User: What is the target, and where is the site?

Reply: It is the spore protease YyaC from Eubacterium, possibly just one domain. The site spans two helices and neighbouring loops. Every structure and binding effect here is computed, with nothing measured.

User: Here is the target: MPLLCKKEYLYVNSNEPEKRFLEKLSNMILETFDGEKTVVFLCIGTDRATGDALGPLVGSYLLKNGLENVYGTVDEPVHAENLRYYIEFINKKYENSFIIAVDASLGKSEQIGGINIWKGPLHPGSGVAKVLGSVGDISITGVVNKMTINPMFQLQNTRLSLVINMAEVIGKAICRTVIY

And the starting minibinder: MSNAELIRKYGADPDDERLPKVARSMRNFHRRSEVLKEQGIAMLREILRAQGLTEEQIDAFIREFLQ

Predicted complex (target, then binder):
Amino acid sequence: MPLLCKKEYLYVNSNEPEKRFLEKLSNMILETFDGEKTVVFLCIGTDRATGDALGPLVGSYLLKNGLENVYGTVDEPVHAENLRYYIEFINKKYENSFIIAVDASLGKSEQIGGINIWKGPLHPGSGVAKVLGSVGDISITGVVNKMTINPMFQLQNTRLSLVINMAEVIGKAICRTVIY
Amino acid sequence: MSNAELIRKYGADPDDERLPKVARSMRNFHRRSEVLKEQGIAMLREILRAQGLTEEQIDAFIREFLQ
């Protein structure tokens, strides 16, 4: 019997999603961040499938808004084949880093459009993340489509408008904290 | 005044790990981020209220904390 934790997803189509996610993010930062670390954003995915573009869209939004220490954008994606390089690069460049990781996920149909945030690293990603390792002091995911036996088809068949709306909620909240 | 001294002065519960952790994070961000400052104050108020402090004690705590 798994221990049931009530996941309180924030749905992008709910009331005031940006304000509510900002509150969750602010609480998480205030309860987790412990001082003199450099905040680094690691936004995982590619634009090769709409469902995998959540991280890259967030990363591109953050850079466009003047944030620094952002890795993973539409133009320069961080994905399974280069993730280890970026982790090693971050560890060498920053003496102490506090990593906020962003990724897409697949889930149950009723979870589509749900944004989740937790203390700790990302779990292994959908079928493209073969060696993901533990990364992230805070992790943010968005459920972009339902999980099936053909996850790549689901990622390819994801509505871009949903991904853009989720990225906007996440990106705006991050920018408003001014933690960088 | 240190966060520990302030907690002790107002009789707040130091065993509530949230209180010293939020207070410490607040000191990192309160000059840089109005959003995190406001949310941090709200969190401190809720924690102190749950510990039984009166609104007057909470106001005084926050006032001294922000000095």

How do they meet?

Reply: On the binder's second helix, F29 packs against target I29, F33 and I179, and R18 forms a salt bridge with target E31. Binder loop residue S33 hydrogen-bonds to the backbone of target T177. The third helix lays V35, L36, Q39 and M43 along the target stretch from L22 to E31. Each round makes binder substitutions in the incumbent, the best design so far.

User: Suppose someone swaps in S33→W and L36→Y. Is that an upgrade?

Reply: No, a large predicted downgrade, with no reliable pose. S33 loses its hydroxyl, and L36, which fits against target S26, L30 and T177, becomes a bulky ring. Either could be responsible.

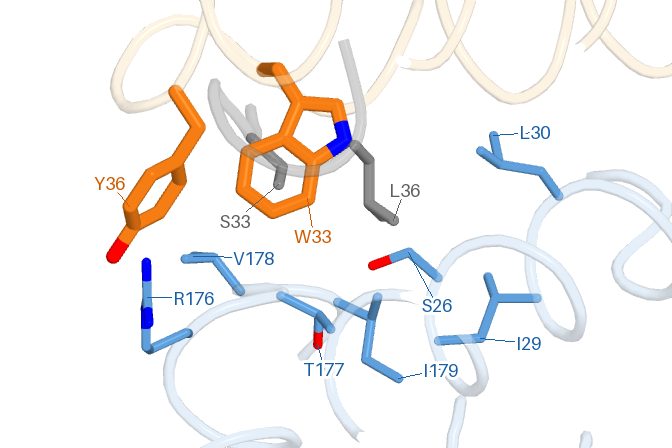
S33→W and L36→Y overlaid on the earlier pose near target L30 and T177, with old side chains gray, new ones orange and target residues blue. Dashes in these pictures mark polar contacts in a single prediction; the text counts only contacts that most of the models share.

User: Where does the F29→Y, V35→A variant land relative to the incumbent?

Reply: Far below it in the predictions, without convincing docking. Tyrosine brings a hydroxyl to F29's hydrophobic patch, while alanine shortens the side chain touching target L22. Both plausibly weaken packing.

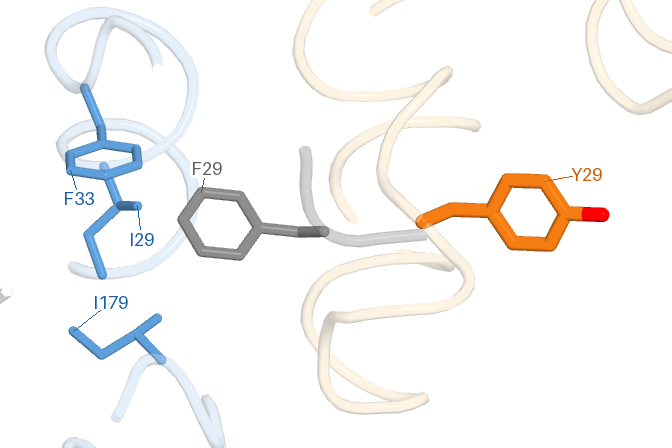
F29→Y overlaid on the earlier pose, with target I29, F33 and I179.

User: Does the binder bind better with N28→H?

Reply: Yes, it is predicted to, and this becomes the incumbent. On the second helix, asparagine packs only on target G35. Histidine also reaches target F33 and hydrogen-bonds to that glycine's backbone. A polar ring seems to suit this loop, although binder K21 loses its contact with target E31.

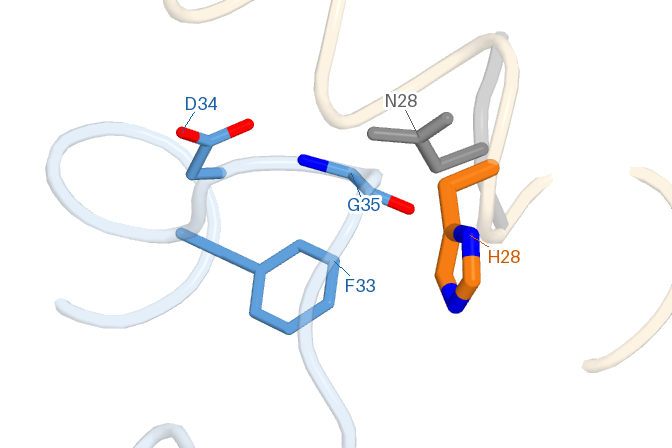
N28→H beside target F33, D34 and G35.

User: Would R24→H, S25→A and Q39→R be an upgrade?

Reply: Yes, a predicted upgrade, and all are kept. On the second helix, R24 has no steady partner, whereas histidine packs on target D34 and G35 and bonds to the latter's backbone. A25 gives up serine's backbone hydrogen bonds but still touches target L30. R39 retains glutamine's bond to target N27 and adds a salt bridge to target E23. The credit cannot be divided.

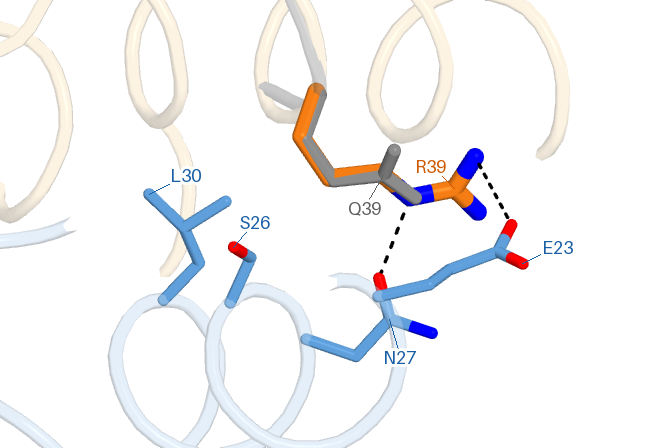
Q39→R with target E23, S26, N27 and L30.

User: Where do K21→Y, R32→I and G40→M land?

Reply: Far below the incumbent, with no dependable pose predicted. On the second helix, K21 sits near the like-charged target K119, and R32 shares a backbone hydrogen bond with target Y180. G40, on the third, grazes target L30, so methionine may crowd it.

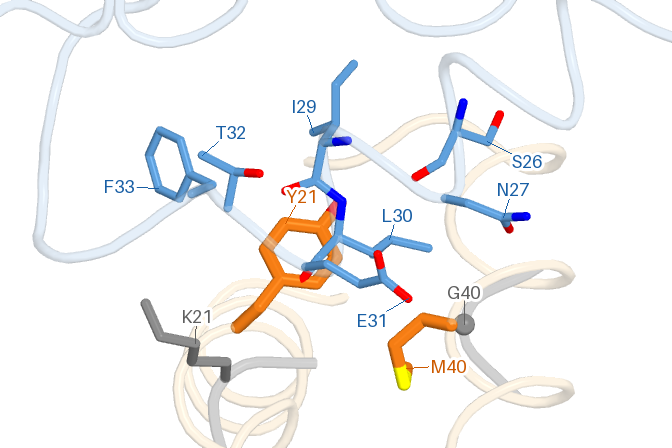
K21→Y and G40→M overlaid on the earlier pose, near target L30 and E31.

User: Is binding better with K21→L and E34→W?

Reply: No, it is predicted to be worse. Leucine removes the like-charge pairing and packs on target E31, while position 34, starting the third helix, has no steady contact either way. The contacts do not explain the decline.

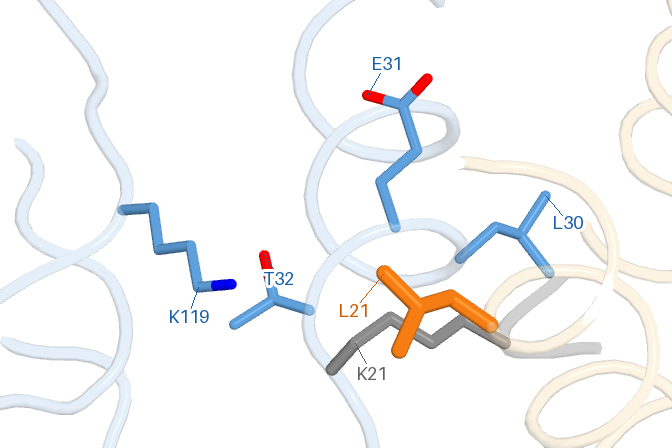
K21→L near target E31 and K119.

User: Suppose I7→M and R31→K go in. An upgrade?

Reply: Yes, by prediction, and both carry forward. These positions, on the first and second helices, lack steady target contacts before and after, so the interface offers no explanation.

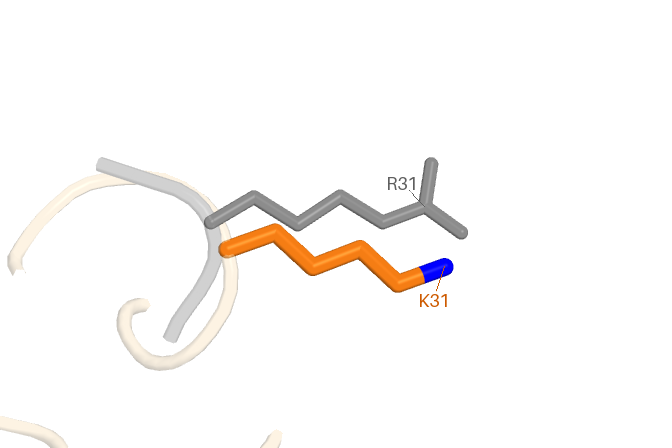
R31→K, with no target residue near enough to draw.

User: Where does V22→S with S33→D land?

Reply: Far lower, with no credible complex predicted. V22, on the second helix, only brushes target L30 and E31. Aspartate cannot donate a hydrogen bond as serine can, which may break the link to target T177, though neither substitution is tested alone.

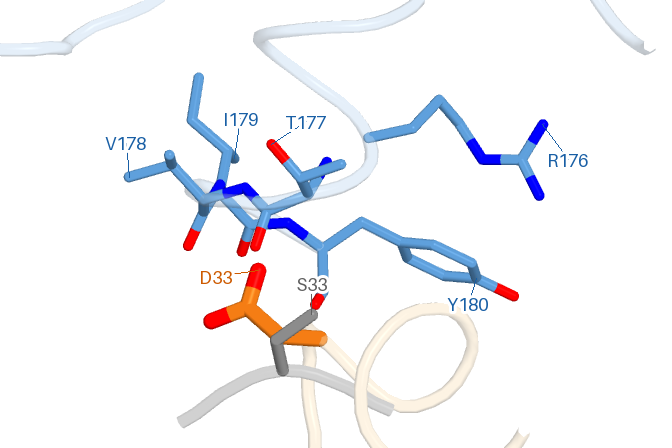
S33→D overlaid on the earlier pose, beside target R176 through Y180.

User: Does it bind better with V22→Y, R32→K and V35→M?

Reply: No, far worse as modelled, and the pose is uncertain. V22 and R32 make only glancing contacts, while V35 packs on target L22 and R176. The larger tyrosine or methionine may not fit.

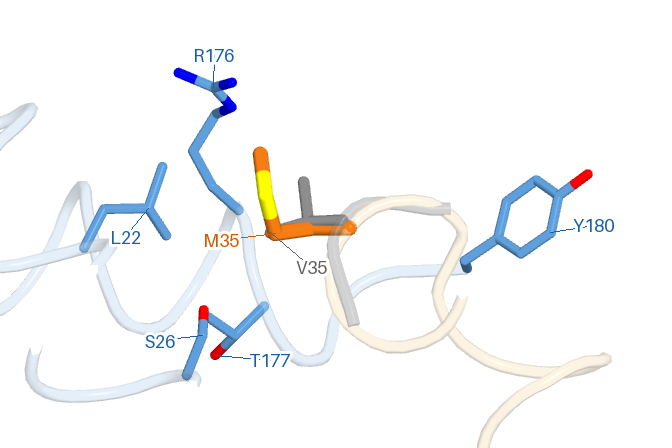
V35→M near target L22 and R176.

User: Would F29→Y with F65→L be an upgrade?

Reply: No, a predicted downgrade. F29 now packs on target I29, F33 and V39, but tyrosine retains only target F33, and binder H24 and H28 also lose packing. Position 65, on the fourth helix, stays clear of the target. The hydroxyl probably suits this greasy patch poorly.

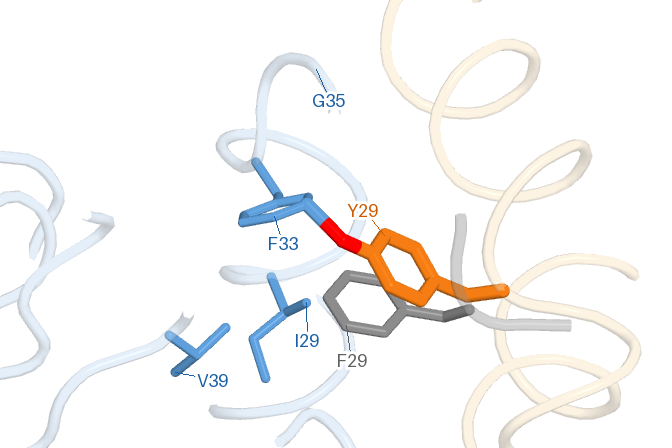
F29→Y with target I29, F33, G35 and V39.

User: Where do F29→K and R39→K land?

Reply: Far below the incumbent in the predictions, with no settled pose. Lysine at 29 puts a charge into the hydrophobic patch, a likely penalty. At 39 it keeps the charge but may not reproduce arginine's bond to target N27.

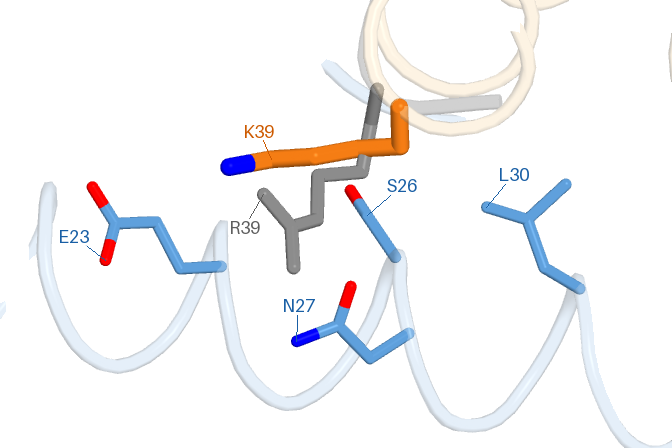
R39→K with target E23, S26, N27 and L30.

User: Is binding better with A4→E and P20→R?

Reply: Yes, it is expected to be, and both stay. Neither site, on the first and second helices respectively, contacts the target steadily, though binder A25 gains packing on target F33. Removing proline might steady the second helix.

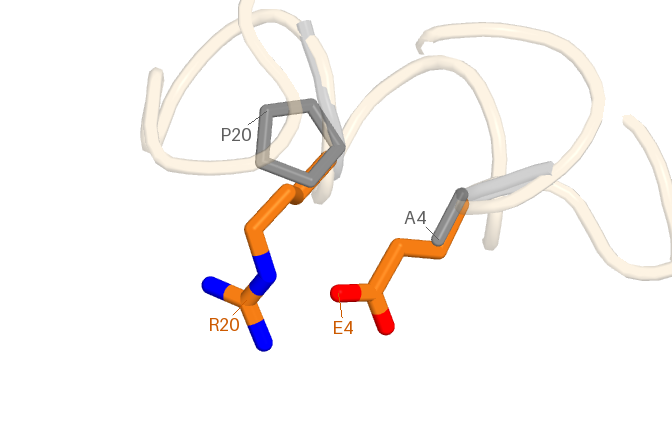
A4→E and P20→R, with no target residue near enough to draw.

User: Suppose A25→P and L36→T are swapped in. An upgrade?

Reply: No, a large computed downgrade, lacking a trustworthy pose. Proline may distort the helix where A25 meets target L30 and F33, and threonine offers less hydrophobic surface than leucine to target S26, L30 and T177.

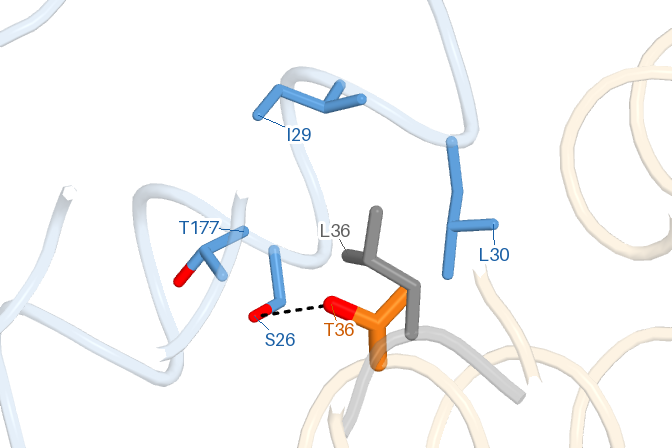
L36→T with target S26, I29, L30 and T177.

User: Where does E34→P with F65→L land?

Reply: Above the incumbent, by prediction, so it takes over. Neither position contacts the target steadily, but proline often suits a helix's start and may adjust the fit. Binder H28 gains a hydrogen bond to target E36, and binder F29 and L36 reach target I179, while the binder's A25 and L36 let go of target F33 and T177 respectively. F65→L appearing here also points to tyrosine as the trouble in its earlier pairing.

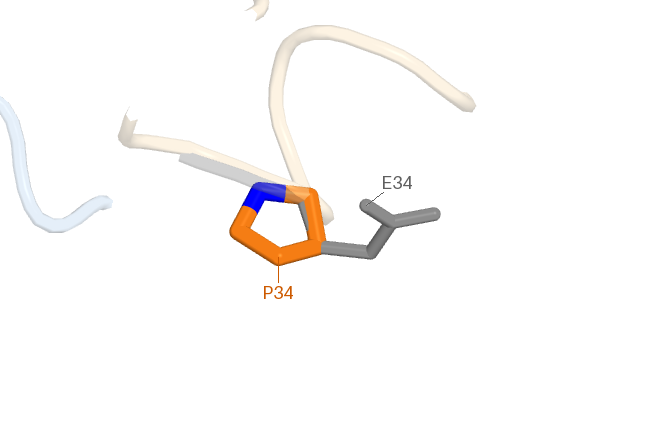
E34→P, with no target residue near enough to draw.

User: Does it bind better with R27→N?

Reply: No, about the same as modelled, so the incumbent stays. Neither side chain has a steady partner from this second-helix position. The new contacts with target E36 and I179 give way to others with target Y180 and T177, apparently an even trade.

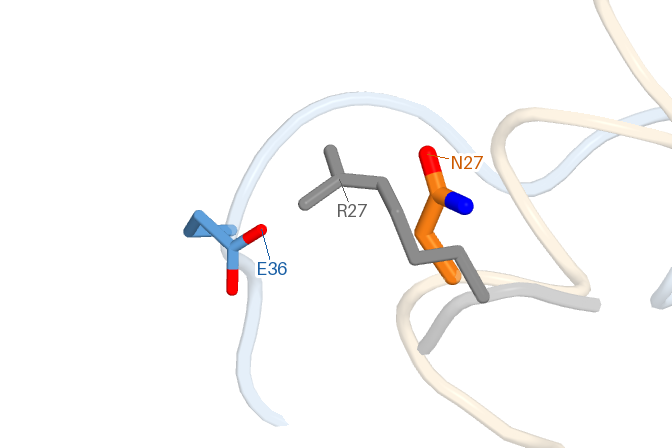
R27→N near target E36.

User: Would R32→I and L36→S be an upgrade?

Reply: No, a large predicted downgrade, with docking unresolved. R32 only skims target V178 to Y180, whereas L36 packs on target S26, L30 and I179. Small, polar serine probably leaves that surface unfilled.

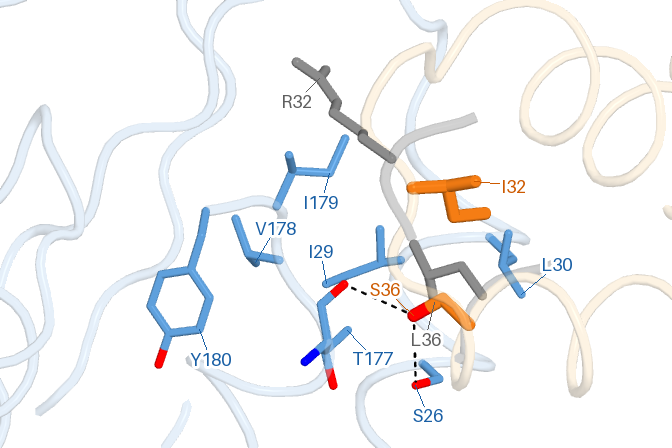
R32→I and L36→S near target L30, I179 and Y180.

User: Where do V35→I, R39→L and M43→F land?

Reply: Far below, with no firm pose predicted. Leucine cannot make R39's salt bridge to target E23 or hydrogen bond to target N27. Isoleucine adds bulk by target L22, and phenylalanine replaces flexible methionine against target N27, L30 and E31. Any could contribute.

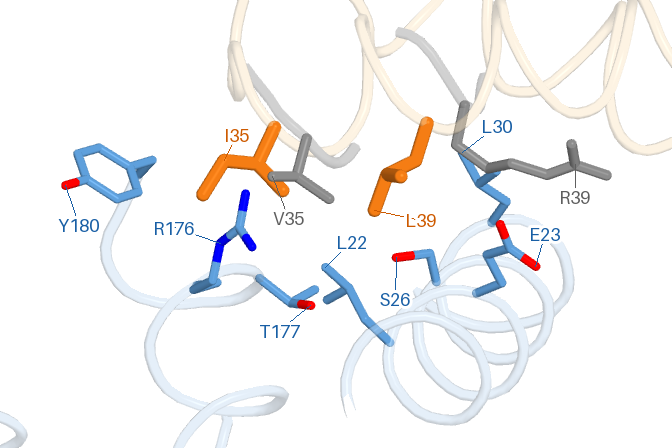
V35→I and R39→L near target L22, E23 and L30.

User: Which design is best overall?

Reply: The one carrying A4→E, I7→M, P20→R, R24→H, S25→A, N28→H, R31→K, E34→P, Q39→R and F65→L. It is predicted to bind far better than the start, with a confidently modelled interface.

Its sequence: MSNEELMRKYGADPDDERLRKVAHAMRHFHKRSPVLKERGIAMLREILRAQGLTEEQIDAFIRELLQ

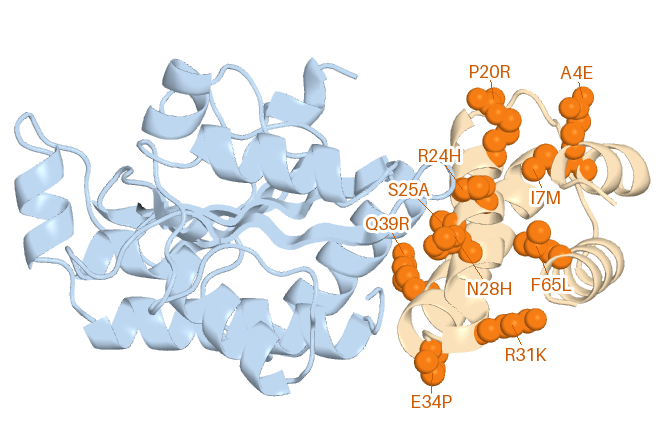
The final complex, with the target pale blue, the binder pale orange and side chains differing from the start as orange spheres.

User: What does this target want from a binder?

Reply: The predictions favor a snug hydrophobic centre: phenylalanine at binder 29 against target I29, F33, V39 and I179, leucine at 36 and methionine at 43 over target L30, alanine at 25, and valine at 35 against target L22. Around it they favor polar partners: histidines at binder 24 and 28 along the target's F33 to E36 loop, serine at 33 for the backbone of target T177, arginine at 39 for target E23 and N27, and basic residues at 18 and 21 for target E31 and D34.

They argue against a hydroxyl or charge at binder 29, resizing 35 or 36, and replacing S33 or R39. Those warnings come from combined substitutions, so the blame on any single position remains an inference.